# Mutating a nanobody against a DUF4296 domain-containing protein

The target, a DUF4296 domain-containing protein: MKKLICFILLSISILSCKSNYRIDENNFVNLYADLLVAKEIYRGNDSGYIKARDSIYTVYNVNHFMVQRTLEYYNSDVEKWKQFFEKVVRRLEEQQTQIKMSN

The starting nanobody, numbered sequentially along its chain: QVQLVQSGGGLVQAGGSLRLSCAASVRTLSFYLLGWYRQAPGKQRELVADINFLGSTFYADSGKGRFTISRDNAKNTVYLQMNRLKPEDTAVYYCHASGIFVSDDSAWGQGTQVTVSS

Here is the predicted structure of the unmutated complex.
Amino acid sequence: MKKLICFILLSISILSCKSNYRIDENNFVNLYADLLVAKEIYRGNDSGYIKARDSIYTVYNVNHFMVQRTLEYYNSDVEKWKQFFEKVVRRLEEQQTQIKMSN
Amino acid sequence: QVQLVQSGGGLVQAGGSLRLSCAASVRTLSFYLLGWYRQAPGKQRELVADINFLGSTFYADSGKGRFTISRDNAKNTVYLQMNRLKPEDTAVYYCHASGIFVSDDSAWGQGTQVTVSS
């Protein structure tokens, strides 16, 4: 019953199923942090950044549509964005500490 | 789409100071690498300074020690404080926003003339 109704309603409730394209928060935190690092590495080199971004997308098994949907989700709620961004900053601080320890 | 509106600039004597302002149309500056570029007549546009989401700054040698980039999140604005100006600093100055996501094109402000007379 539920699975059959979901299949029939999938074409009707495609908008409600758009959340299935949302990247889970932990992966999106890591993705966002890696993109920010790449942007720093490729300061002033837009073509190099684009190649790095696309490689990072491949590593995370995501595409531009999934990223766009996820960004829209966080951008629609100021409190949700704030909490998400704090996690990104913490992730970057942890990475910076790990890099120093490895060198 | 990001829209950037600049203010500030003008004519100043060598040794003087100016502060350039650039207001962004985005909800928050934390998504963007924000920068200032300049272009003198007959020259390529060159980076002057930029600032990332953590407030980490980069300065080109031409302005290092004299120029300070900053931002005010409450006003959604990025600034370039230029001190000890030299005639060589004469150029059109452009603010620039560069995002990290698929929908981000570079956005440029309209430009403002800075003229430093000796």

Every structure and binding outcome here is a computational prediction, not an assay result.

## Arg27→Ile, Phe31→Val, Ser103→Tyr

Problem: What follows from Arg27→Ile and Phe31→Val in the binder's CDR1 loop, with Ser103→Tyr in CDR3?

Solution: The predicted effect is neutral, so the starting design stays. Neither version has a reliable placement on the target, leaving no contacts to compare.

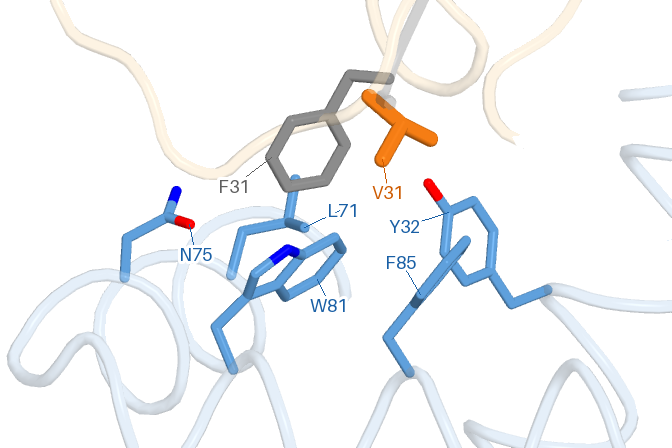
Phe31→Val, old side chain gray and new orange, with target residues including Tyr32, Leu71 and Trp81 in blue. Throughout, dashed lines are the polar contacts of just the one model drawn; the text counts only contacts that most of the models share.

## Ile51→Gln, Asn52→His, Phe101→Met

Problem: How do Ile51→Gln and Asn52→His in CDR2 fare with Phe101→Met in CDR3?

Solution: Their predicted effect is negative. A polar glutamine at the usually inward-facing position 51 might unsettle CDR2, but no dependable contacts explain the result.

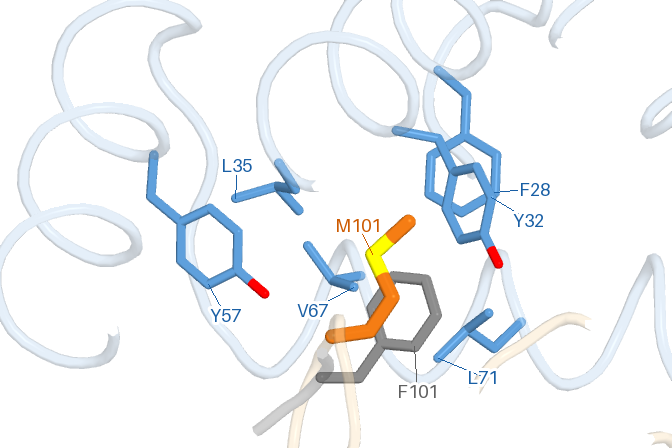
Phe101→Met with target Tyr32, Leu35 and Tyr57.

## Phe53→Leu

Problem: What happens when Phe53→Leu removes an aromatic ring from CDR2?

Solution: The prediction is essentially unchanged, and Phe53 stays. Both side chains are hydrophobic, and neither yields a definite pose.

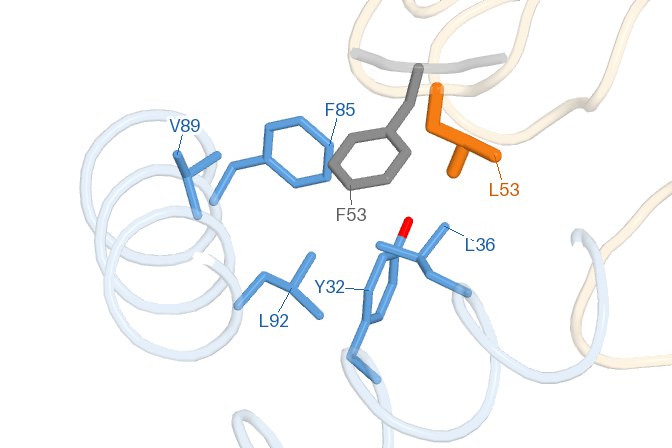
Phe53→Leu with target Tyr32, Leu36 and Phe85.

## Asn52→Thr, Gly99→Met, Ser103→Lys

Problem: What about Asn52→Thr in CDR2, plus Gly99→Met and Ser103→Lys in CDR3?

Solution: This candidate has a negative predicted effect. CDR3 gains bulk and charge, but with docking still uncertain, the cause is unclear.

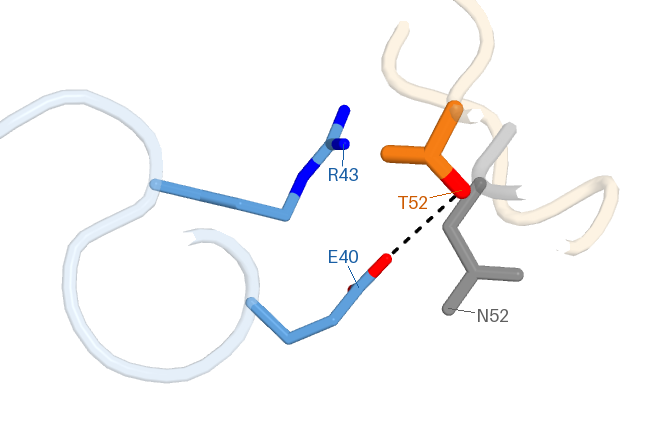
Asn52→Thr with target Glu40 and Arg43.

## Leu54→Tyr, Ser56→Gly, Ile100→Arg

Problem: Suppose CDR2 takes Leu54→Tyr and Ser56→Gly, and CDR3 takes Ile100→Arg. What do you expect?

Solution: The predicted effect is negative. Charging a hydrophobic position could be costly, though there are no trustworthy contacts to confirm it.

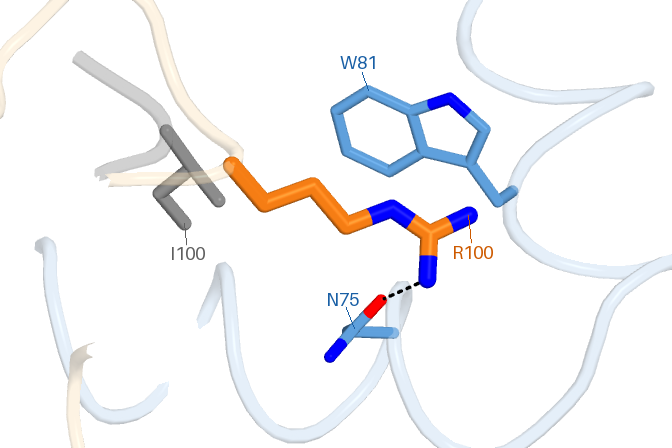
Ile100→Arg with target Asn75 and Trp81, the old binder overlaid on the new pose.

## Leu54→Ile

Problem: What does moving a side-chain branch through Leu54→Ile do in CDR2?

Solution: The predicted effect is neutral. Ile54 grazes target Leu36, Val89 and Leu92, hydrophobic neighbours that suit either isomer, whereas Leu54 has no settled placement. The start remains the best design so far.

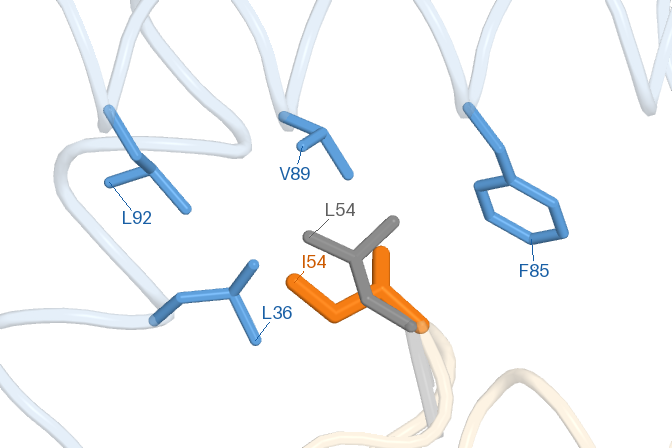
Leu54→Ile with target Leu36, Val89 and Leu92, the old binder overlaid on the new pose.

## Thr28→Asn, Val102→Leu, Ser103→Gly

Problem: How does Thr28→Asn in CDR1 combine with Val102→Leu and Ser103→Gly in CDR3?

Solution: The predicted effect is positive, and all three mutations carry forward. A defined pose emerges, with Leu102 resting against target His64, Gln68 and Leu71. Asn28 brushes target Asn75 and Trp81, and Gly103 grazes target Arg53. Leucine's reach and glycine's flexibility may help seat CDR3, but their contributions cannot be separated.

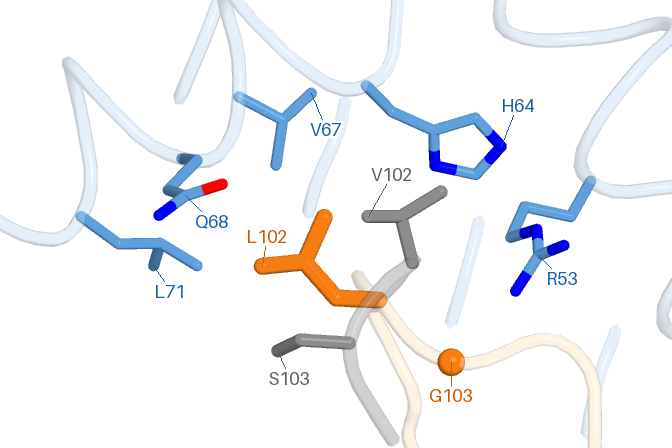
Val102→Leu and Ser103→Gly with target Arg53, His64, Gln68 and Leu71.

## Ser98→Asp

Problem: What does Ser98→Asp achieve by adding an acid to CDR3?

Solution: Its predicted effect is negative. Ser98 hydrogen-bonds to target Lys39, and aspartate could in principle pair with that charge, yet the pose becomes uncertain. The contacts do not explain why.

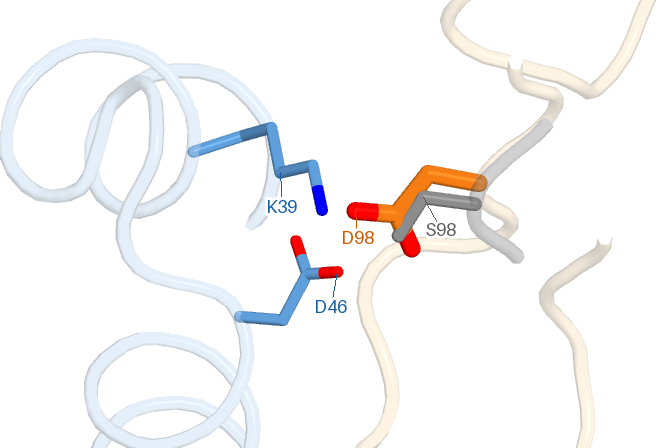
Ser98→Asp overlaid on the earlier pose, with target Lys39 and Asp46.

## Asn28→Thr, Ser30→Asp, Gly103→Ser, Ser106→Gly

Problem: What if two reversions, Asn28→Thr and Gly103→Ser, accompany Ser30→Asp in CDR1 and Ser106→Gly in CDR3?

Solution: The predicted effect is strongly negative, and no clear pose survives. Beforehand, Ser30 lies against target Trp81 and makes a backbone hydrogen bond to target Tyr32, while the other three touch little or nothing. Charge beside tryptophan, or a stiffer position 103, may be responsible.

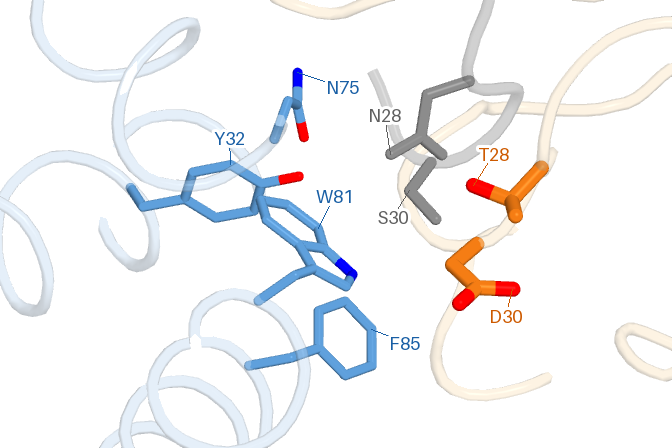
Ser30→Asp and Asn28→Thr with target Tyr32, Asn75 and Trp81.

## Phe31→Tyr, Leu102→Phe, Asp104→Asn

Problem: Where do Phe31→Tyr in CDR1 and Leu102→Phe and Asp104→Asn in CDR3 lead?

Solution: They give a negative predicted effect and uncertain docking. In the best design so far, Phe31 meets target Leu71, Asn75 and Trp81, Leu102 shares that Leu71, and Asp104 only skims target Ile50. The added hydroxyl or ring may crowd the helix surface.

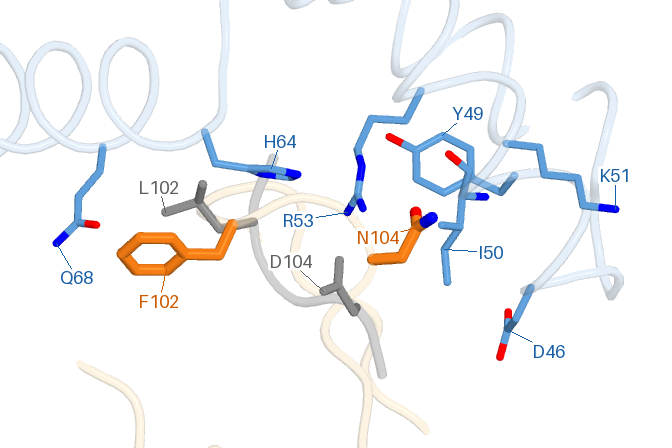
Leu102→Phe and Asp104→Asn overlaid on the earlier pose, with target Ile50, His64 and Gln68.

## Asn28→Glu, Asp50→Glu, Leu102→Val, Asp104→Ala

Problem: Asn28→Glu, Asp50→Glu, Leu102→Val and Asp104→Ala span all three loops. What results?

Solution: A strongly negative effect is predicted, with no reliable pose. Asp50 forms a salt bridge with target Arg43 that the longer glutamate may misalign, and valine may fall short of the helix that Leu102 reaches.

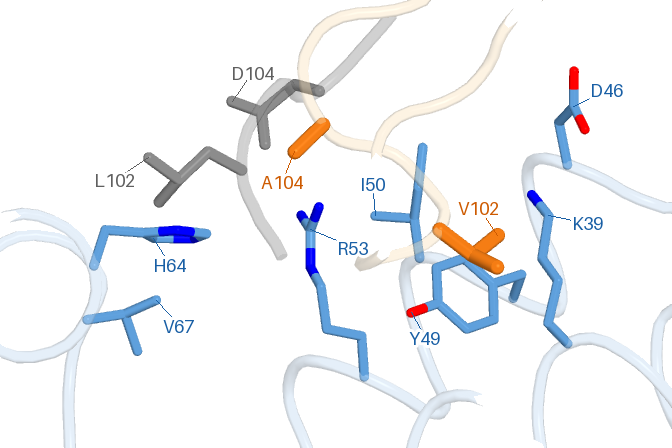
Leu102→Val and Asp104→Ala overlaid on the earlier pose, with target Ile50, Arg53 and His64.

## Leu33→Trp, Phe53→Tyr, Leu54→Lys, Gly103→Trp

Problem: How does the binder respond to Leu33→Trp in CDR1, Phe53→Tyr and Leu54→Lys in CDR2, and Gly103→Trp in CDR3?

Solution: The predicted effect is strongly negative, and the placement becomes unclear. Phe53 and Leu54 together cover target Tyr32, Leu36, Phe85, Val89 and Leu92, a greasy patch probably ill suited to lysine. Tryptophans may also overfill the spaces beside target Lys39 and Arg53.

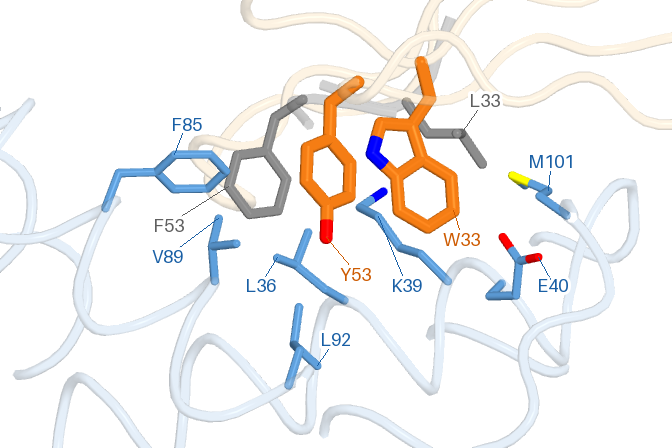
Phe53→Tyr and Leu33→Trp with target Leu36, Lys39 and Phe85.

## Leu33→Pro, Phe58→Asn, Ser98→Asp, Ser106→Asp

Problem: What comes of Leu33→Pro in CDR1, Phe58→Asn in CDR2, and Ser98→Asp and Ser106→Asp in CDR3?

Solution: The predicted effect is strongly positive, making this the best design so far. Asp98 turns serine's hydrogen bond with target Lys39 into a salt bridge, while Pro33 gives up leucine's contact with that lysine. Asn58 lies against target Arg43, as Phe58 does before it, and position 106 still has no lasting contact.

The pose shifts. Phe31 gains a backbone hydrogen bond to target Tyr32 and leaves target Asn75. Ile100 settles against target Tyr49 and Ile50, losing its contact with target Tyr32 and its backbone bond to Tyr49. Since Ser98→Asp alone is unfavorable, context matters: perhaps removing Leu33 makes room for the charge pair.

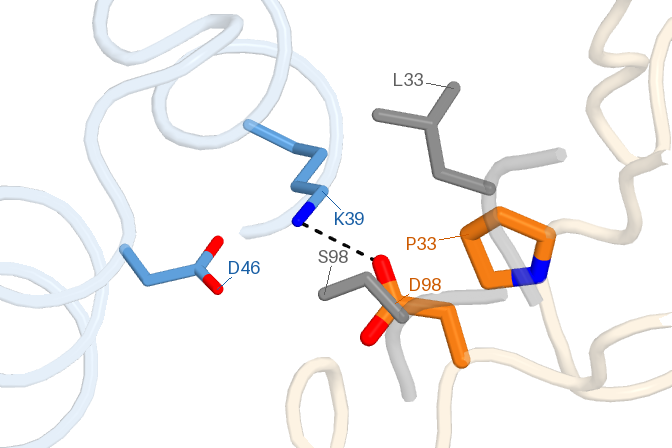
Ser98→Asp and Leu33→Pro with target Lys39 and Asp46.

## Ser30→Val

Problem: What happens when Ser30→Val makes a CDR1 position hydrophobic?

Solution: The predicted effect is positive, and Val30 is kept. Both residues touch target Trp81, but valine's methyl groups probably suit the ring better. Binder Tyr32 also gains contact with target Leu71, while Asn28 loses a hydrogen bond to target Asn75.

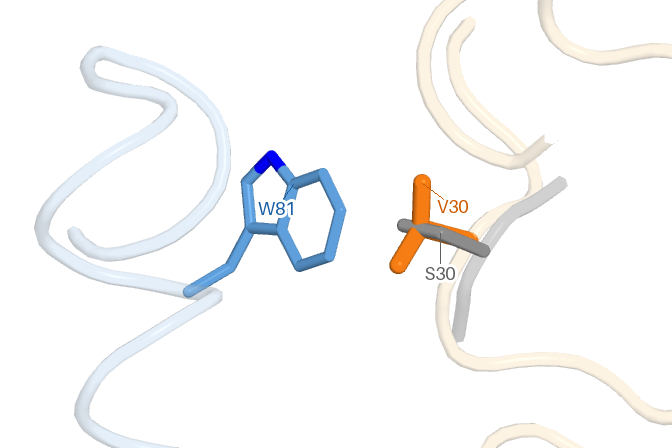
Ser30→Val with target Trp81.

## Asn28→Gln, Leu54→Tyr, Phe101→Glu

Problem: With one mutation per loop, how do Asn28→Gln, Leu54→Tyr and Phe101→Glu fare?

Solution: Their predicted effect is strongly negative, and the defined pose disappears. Phe101 nestles among target Tyr32, Leu35, Leu36, Lys39 and Tyr49, where burying glutamate is probably costly despite the lysine. Tyrosine may also be too large for Leu54's place against target Leu36, Phe85, Val88 and Val89.

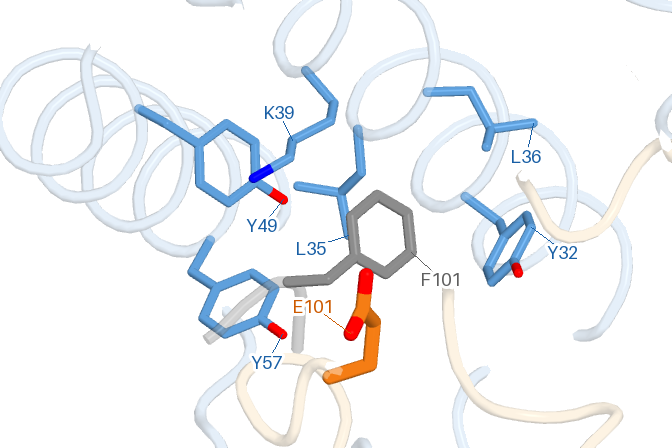
Phe101→Glu overlaid on the earlier pose, with target Tyr32, Leu35, Leu36, Lys39 and Tyr49.

## Asp98→Gln, Leu102→Ile, Asp104→Asn

Problem: What do Asp98→Gln, Leu102→Ile and Asp104→Asn do within CDR3?

Solution: The predicted effect is strongly negative. Gln98 touches target Lys39 without a salt bridge. Ile102 meets target His64 in place of Leu102's backbone hydrogen bond to target Tyr57, and Asn104 loses aspartate's hydrogen bonds to target His64 and Gln68. The binder shifts, gaining some hydrophobic contacts but pulling Val30 off target Trp81 and Phe31 off target Tyr32. The lost polar links may be what aligns the interface.

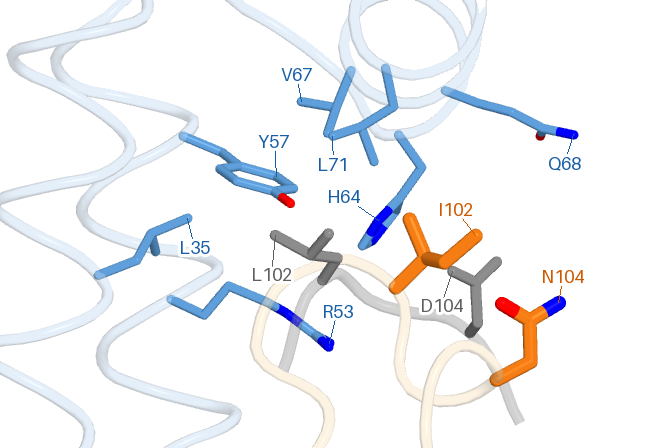
Leu102→Ile and Asp104→Asn with target Tyr57, His64 and Gln68.

## The resulting design

The overall best is the Ser30→Val candidate, which also carries Thr28→Asn, Leu33→Pro, Phe58→Asn, Ser98→Asp, Val102→Leu, Ser103→Gly and Ser106→Asp. Relative to the start, the predicted effect is strongly positive, and the interface is confidently modelled.

Its sequence: QVQLVQSGGGLVQAGGSLRLSCAASVRNLVFYPLGWYRQAPGKQRELVADINFLGSTNYADSGKGRFTISRDNAKNTVYLQMNRLKPEDTAVYYCHADGIFLGDDDAWGQGTQVTVSS

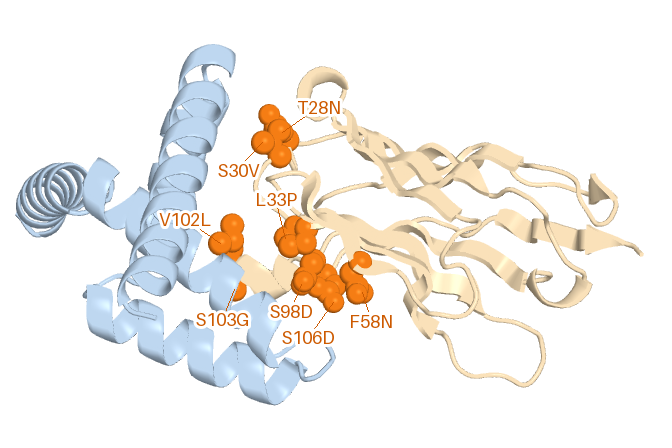
The final complex, target pale blue and binder pale orange, with side chains that differ from the start as orange spheres.

## What does this target want?

The predictions favor hydrophobic side chains against the target's helices: aromatic Phe101 near target Leu35 and Tyr49, Phe31 and Phe53 around target Tyr32 and Trp81, and aliphatic Leu54 by target Phe85 and Val89. Small, nonpolar Val30 on target Trp81 is the only gain traced to a single mutation.

They also favor acids at binder positions 50, 98 and 104, facing target Arg43, Lys39 and the His64–Gln68 pair respectively, although Asp98 appears in an improvement only alongside other mutations. Binder residues 100 to 103 add backbone hydrogen bonds, with leucine and glycine retained at 102 and 103.

The predictions argue against charge at binder positions 30, 54 and 101, bulkier residues at 54, 102 and 103, and neutralizing Asp98 and Asp104 once they are paired. These cautions are inferences from candidates carrying several mutations at once.